# Mutating a minibinder against S-adenosylmethionine decarboxylase proenzyme

The binder covers a mostly helical surface of S-adenosylmethionine decarboxylase proenzyme, where hydrophobic side chains and a tyrosine lie among charged residues.

Target sequence: MEKLVEKRKIMFGPHLMLDLYKCDRQKLVDVSLAHHVLDELPNILGMNKIMPPYVVPYGGSKNPDSFDKGGISGIVIIAESHISLHSFVEQEYISIDIFSCKQFDSEVATRYLVEAFGAKKIEKTLLMRGKEFPKHMDGALKAMVRQRTDVHRKHE

Starting binder, 91 residues: GGGDDDEKEERNFAKAEKKLLKAIKKVAKKNGKKIRRRLRRILRLVRKHRKKFRWWDLLPLIALLETAKNEEQADKKVAIAEKQVARVIAQ

Co-folded model of the target and the binder:
Amino acid sequence: MEKLVEKRKIMFGPHLMLDLYKCDRQKLVDVSLAHHVLDELPNILGMNKIMPPYVVPYGGSKNPDSFDKGGISGIVIIAESHISLHSFVEQEYISIDIFSCKQFDSEVATRYLVEAFGAKKIEKTLLMRGKEFPKHMDGALKAMVRQRTDVHRKHE
Amino acid sequence: GGGDDDEKEERNFAKAEKKLLKAIKKVAKKNGKKIRRRLRRILRLVRKHRKKFRWWDLLPLIALLETAKNEEQADKKVAIAEKQVARVIAQ
């Protein structure tokens, strides 16, 4: 009984990571399209924006040997969460992150984004973050301290 | 130039509209008459207010309808689609 109840606890946050391949190059540089997607996708998923989207084109690395020849980058902040995207036009690729404390329909999000950028191949990863997220403030502080300690040790 | 952008918009819209029609037909076949009436109203509104819709405005409708697996999901997702259509028209 207790184990079944614990498995039904609301997980803190789904994190959807999409890698879209073989995209339409013109869509990958369309700032208006990216802004529209970041503005509308929260509405479709039932999320609340706390700022308008911010989208910038960029020309890529100045290092001529770098694979990064430019694209667009964008983000929209949703209360304790975000949606971000970054395109690499020469690779016909865009990476998209959707993290939220709130459950959301990852199938709708994936279908919408694939069509928006004309992707012909995708890589989809859906993870649950914050499995040990405490329901009260004391637990949240302990989790945050533990996370910082673990990152520090790995660098040694 | 400018003519090329308009032609691309029309091609993208025609492609999206064809996908929307297919999604509507699929959901309509699997659901009752109340959902079918709401789907017909969505399509009618998009066509009536065609000039307010960009090609990308159809994509949320398509995604919502294509992912509706049962009548409960169809009811919820059609409601979201109705709100999206109303938002576009109101702009």

Binder helix 3 supplies most of the contacts, from target L33 across I44 and Y112 to V108, while helices 1 and 4 add salt bridges. All structures and effects on binding here are computed estimates, not measurements. Each trial mutates the baseline, the best design so far, and is compared with it.

## Trial 1

What does A63Y do in helix 3?

Result: The variant ranks far lower. Binder A63 rests against target R111 and Y112, and with tyrosine there is no reliable predicted complex. The ring probably needs more room than this site offers.

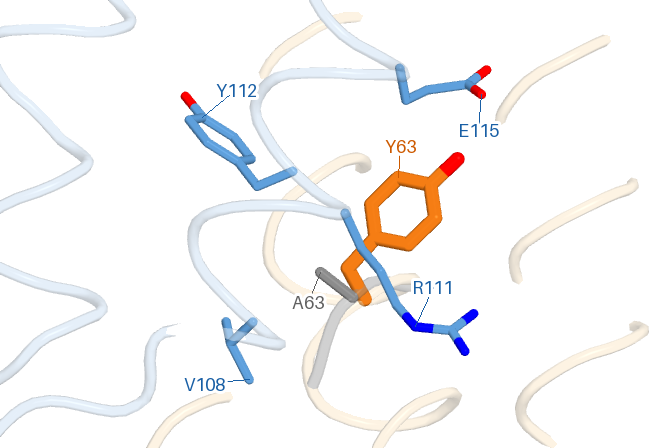
A63Y, with the old side chain gray, the new one orange, and target V108, R111, Y112 and E115 blue. These views use one predicted model apiece and draw its polar contacts as dashes; the description keeps to bonds found in a majority of the models.

## Trial 2

How does R87H, in helix 4, fare?

Result: It is predicted to bind far worse. Binder R87 forms a salt bridge with target E40, and the variant cannot be placed with confidence. Histidine, shorter and mostly uncharged, is presumably a poor substitute in that pair.

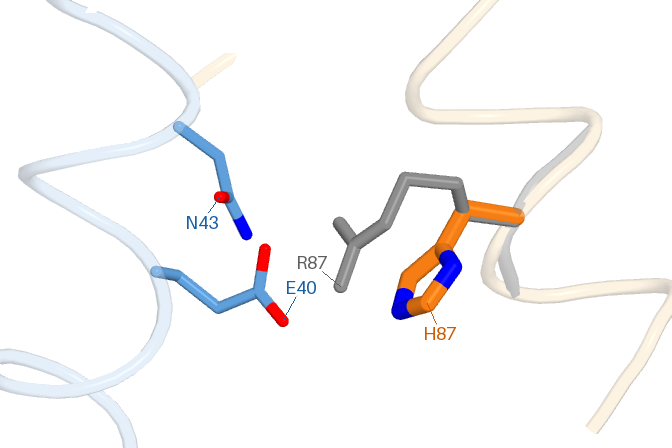
R87H laid onto the baseline pose, near target E40 and N43.

## Trial 3

What follows from A63G+R87Q?

Result: The pair ranks far lower, with no dependable binding pose. Glycine removes the methyl group facing target R111 and Y112 and tends to loosen helices, while glutamine removes the charge facing target E40. Either could be responsible.

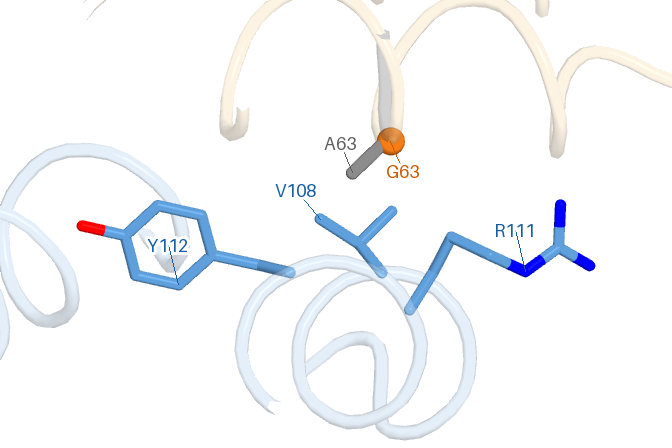
A63G overlaid on the baseline pose, with target V108, R111 and Y112.

## Trial 4

What happens with N12W+K77F, in helices 1 and 4?

Result: Predicted binding is far worse. In the baseline, binder N12 grazes target K27 and binder K77 pairs with target D105. The variant's placement is uncertain, perhaps because phenylalanine cannot keep that salt bridge, though the bulky tryptophan may also matter.

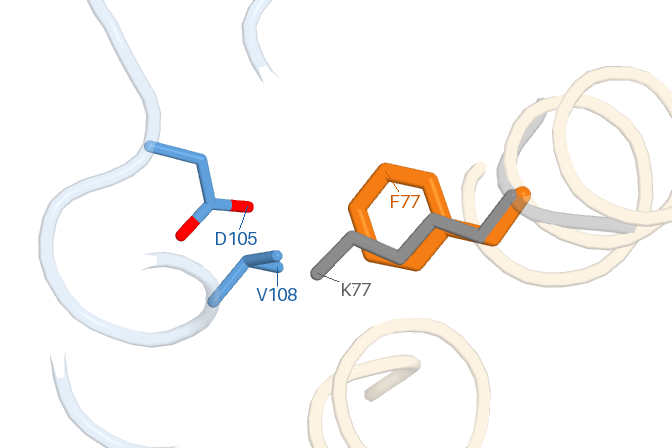
K77F superimposed on the baseline pose, beside target D105 and V108.

## Trial 5

How do two methionines, L59M+R87M, compare?

Result: They rank far lower, and no convincing complex emerges. Binder L59 normally lies against target Y112, E115 and A116. Losing the charge at binder position 87 would fit trial 2, so this says little about L59M alone.

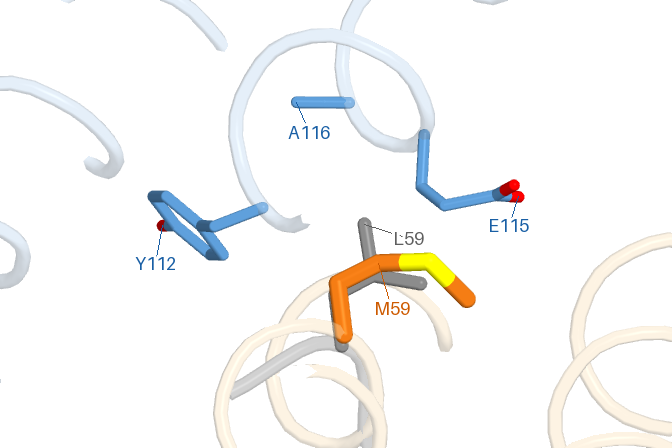
L59M laid onto the baseline pose, with target Y112, E115 and A116.

## Trial 6

What is the effect of N12L+L59V?

Result: This design is predicted to bind better, and both mutations enter the baseline. Binder L12 still only grazes target K27, while V59 keeps leucine's partners, target Y112, E115 and A116. Elsewhere, binder T67 gains contact with target R111, and binder K77 with target V108. The shorter valine may let the helix settle differently, but neither mutation is tested alone.

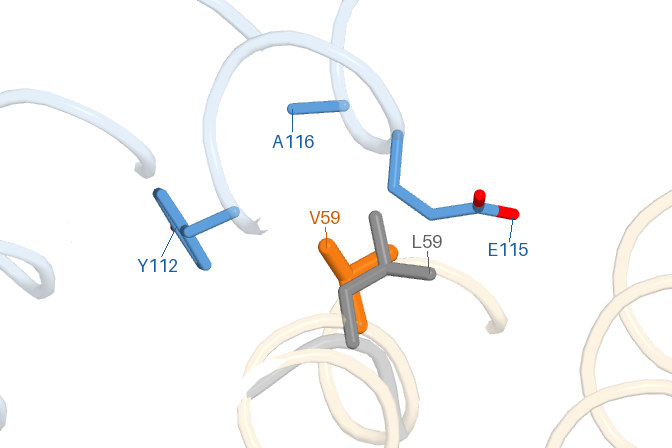
L59V beside target Y112, E115 and A116.

## Trial 7

Where does I62R+T67F, in helix 3, rank?

Result: It comes out about level, so the baseline stays. Binder I62 only brushes target E115, whereas arginine makes a salt bridge with it but also meets the like charge of target R111. Binder F67 keeps threonine's partners, target E107, V108 and R111, and binder Q84 loses its hydrogen bond to target E40. Gains and costs may cancel.

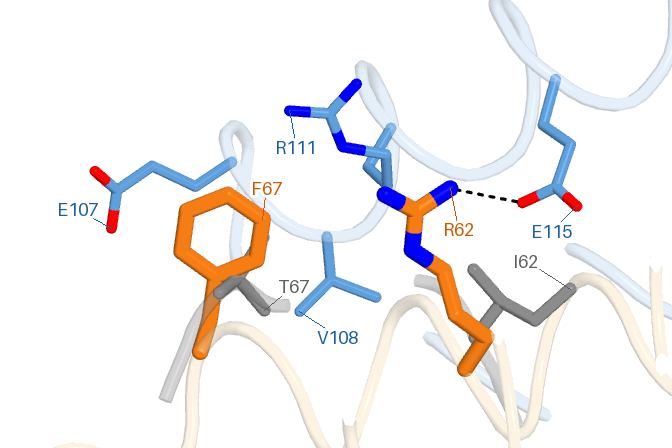
I62R+T67F with target E107, V108, R111 and E115.

## Trial 8

What does W55R+V59I do in the same helix?

Result: The design is predicted to bind far worse. Binder W55 lies against target K27 and L33, and arginine gives up that packing while putting a positive charge near K27. Binder I59 retains valine's partners, making W55R the likelier cause, though it is not isolated.

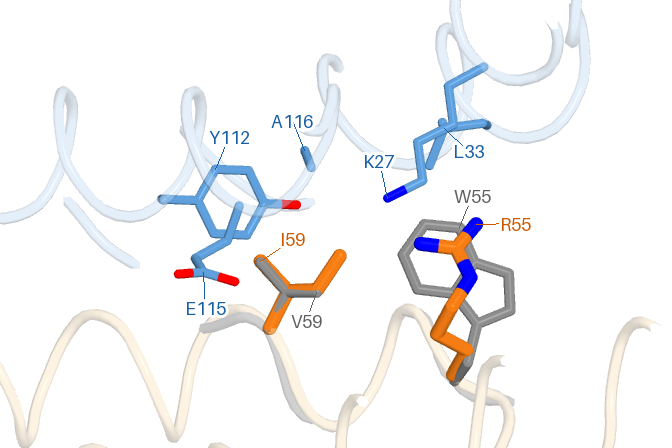
W55R+V59I with target K27, L33, Y112, E115 and A116.

## Trial 9

How does W56S, also in helix 3, fare?

Result: It ranks lower. The tryptophan covers target S32, L33 and H36, while serine only skims L33, H36 and E40. Losing the broad ring probably leaves less surface buried.

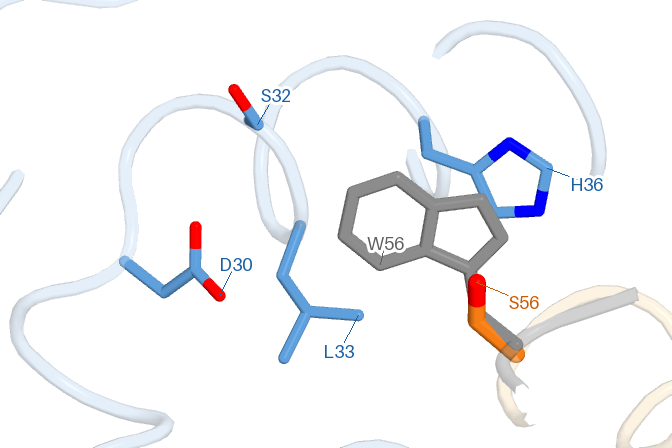
W56S near target D30, S32, L33 and H36.

## Trial 10

What comes of F13Y in helix 1?

Result: Predicted binding is essentially unchanged, and the mutation is not kept. Neither ring makes lasting contact with the target, so the added hydroxyl has no evident partner there.

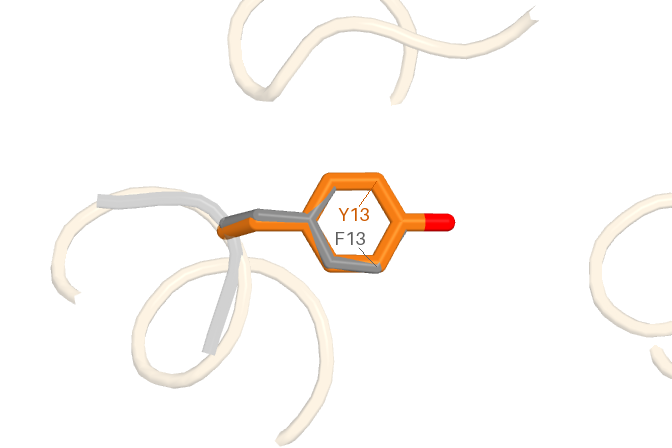
F13Y, with no target residue close enough to draw.

## Trial 11

What comes of E17Y in helix 1?

Result: The variant ranks higher and becomes the baseline. Neither side chain touches the target consistently. Elsewhere, binder P60 now meets target E40, and binder D57 approaches that same acid despite their like charges. These contacts do not clearly explain the gain.

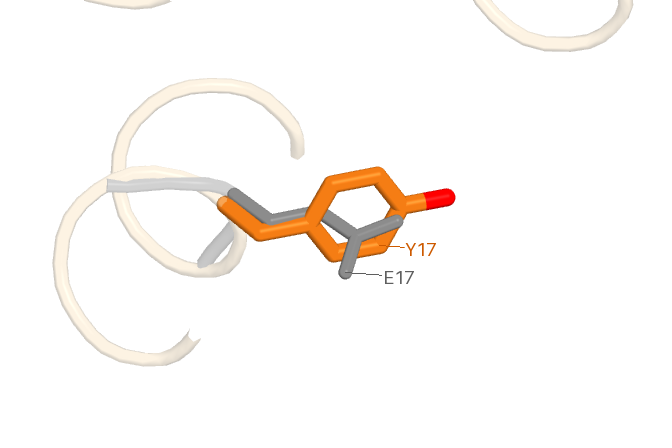
E17Y, with no target residue near enough to show.

## Trial 12

How does K69P, in a binder loop, compare?

Result: It is predicted to bind worse. The lysine lightly touches target E107, proline makes no steady contact, and binder P60 loses its contact with target E40. Proline's restricted backbone may reshape the loop and shift helix 3.

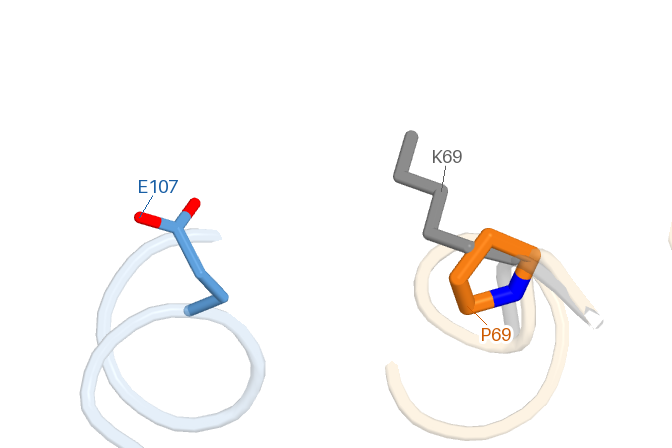
K69P near target E107.

## Trial 13

What happens with P60I in helix 3?

Result: The design ranks far lower. Isoleucine keeps proline's partners, target E40, I44 and Y112, but binder L64 loses target I44, and binder E66 nears the like charge of target E115. Proline's compact ring or backbone geometry may help seat the helix.

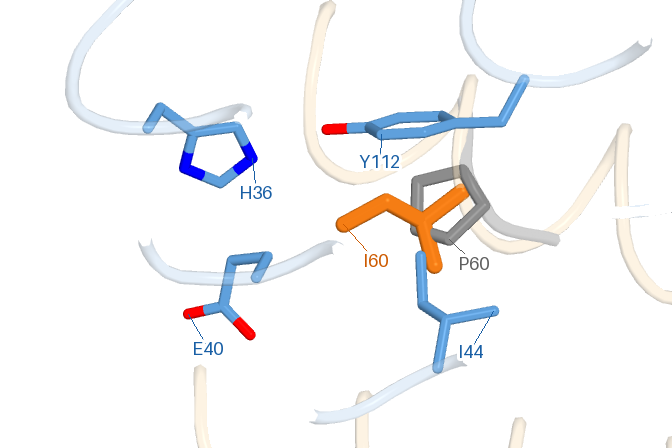
P60I among target H36, E40, I44 and Y112.

## Trial 14

What does I80P do in helix 4?

Result: Predicted binding is worse. The isoleucine's slight contact with target I44 disappears, as does the packing of binder L64 on that residue. Proline lacks a backbone amide hydrogen and may distort this helix.

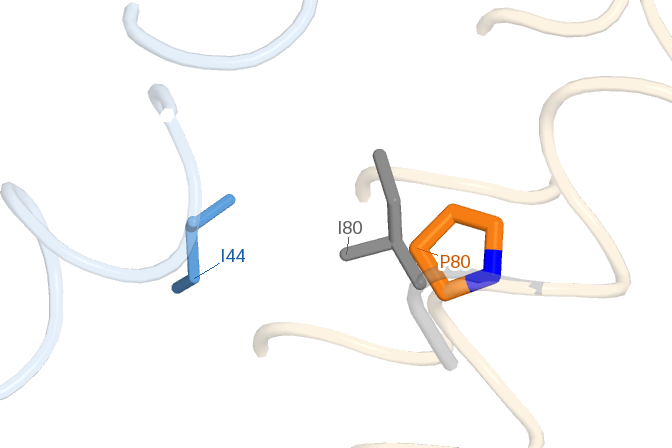
I80P near target I44.

## Trial 15

Where does A63V, in helix 3, rank?

Result: It ranks lower. Valine keeps alanine's contacts with target R111 and Y112 and adds V108, but binder V59 loses target A116 and binder P60 loses target E40. As with tyrosine, extra bulk may push the helix out of place.

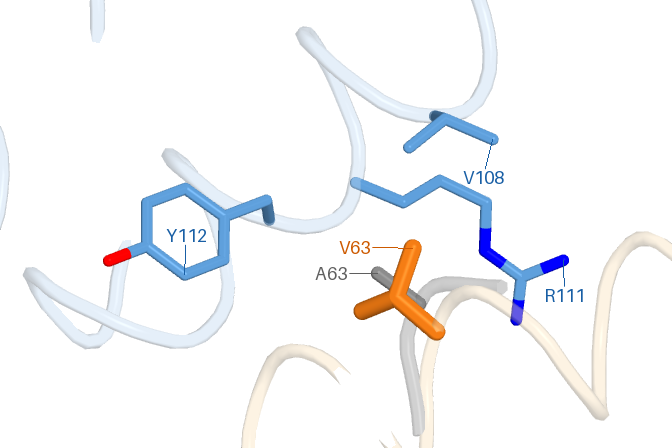
A63V with target V108, R111 and Y112.

## What this target wants from a binder

The best design comes from trial 11 and carries N12L+E17Y+L59V. It is predicted to bind far better than the start, with a confidently modelled interface.

Final sequence: GGGDDDEKEERLFAKAYKKLLKAIKKVAKKNGKKIRRRLRRILRLVRKHRKKFRWWDLVPLIALLETAKNEEQADKKVAIAEKQVARVIAQ

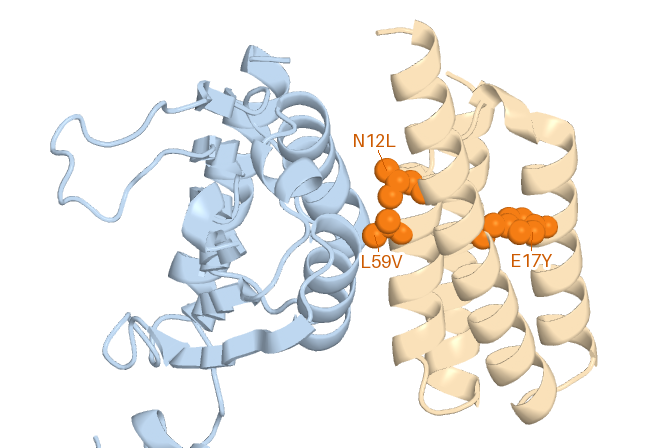
The final complex, with the target pale blue, the binder pale orange, and the N12L, E17Y and L59V side chains as orange spheres.

The predictions favor a helix 3 with large aromatics at one end and compact residues in the middle. Binder W55 and W56 cover the area around target L33, while V59, P60 and A63 fit around target Y112. Binder L64 and T67 extend the packing to target V108. The benefit of V59 is seen only together with L12, and that of Y17 appears indirect.

Polar partners surround this core: binder K19 with target E115, E66 with target R111, K77 with target D105, and Q84 with target E40. The predictions also favor keeping binder R87, since every variant replacing it ranks far lower, although its starting salt bridge is not among the final contacts.

They disfavor extra bulk at binder position 63, serine at 56, isoleucine at 60, proline at 69 or 80, and probably a positive charge at 55. An added contact alone does not ensure better predicted binding, so check what the rest of the interface loses.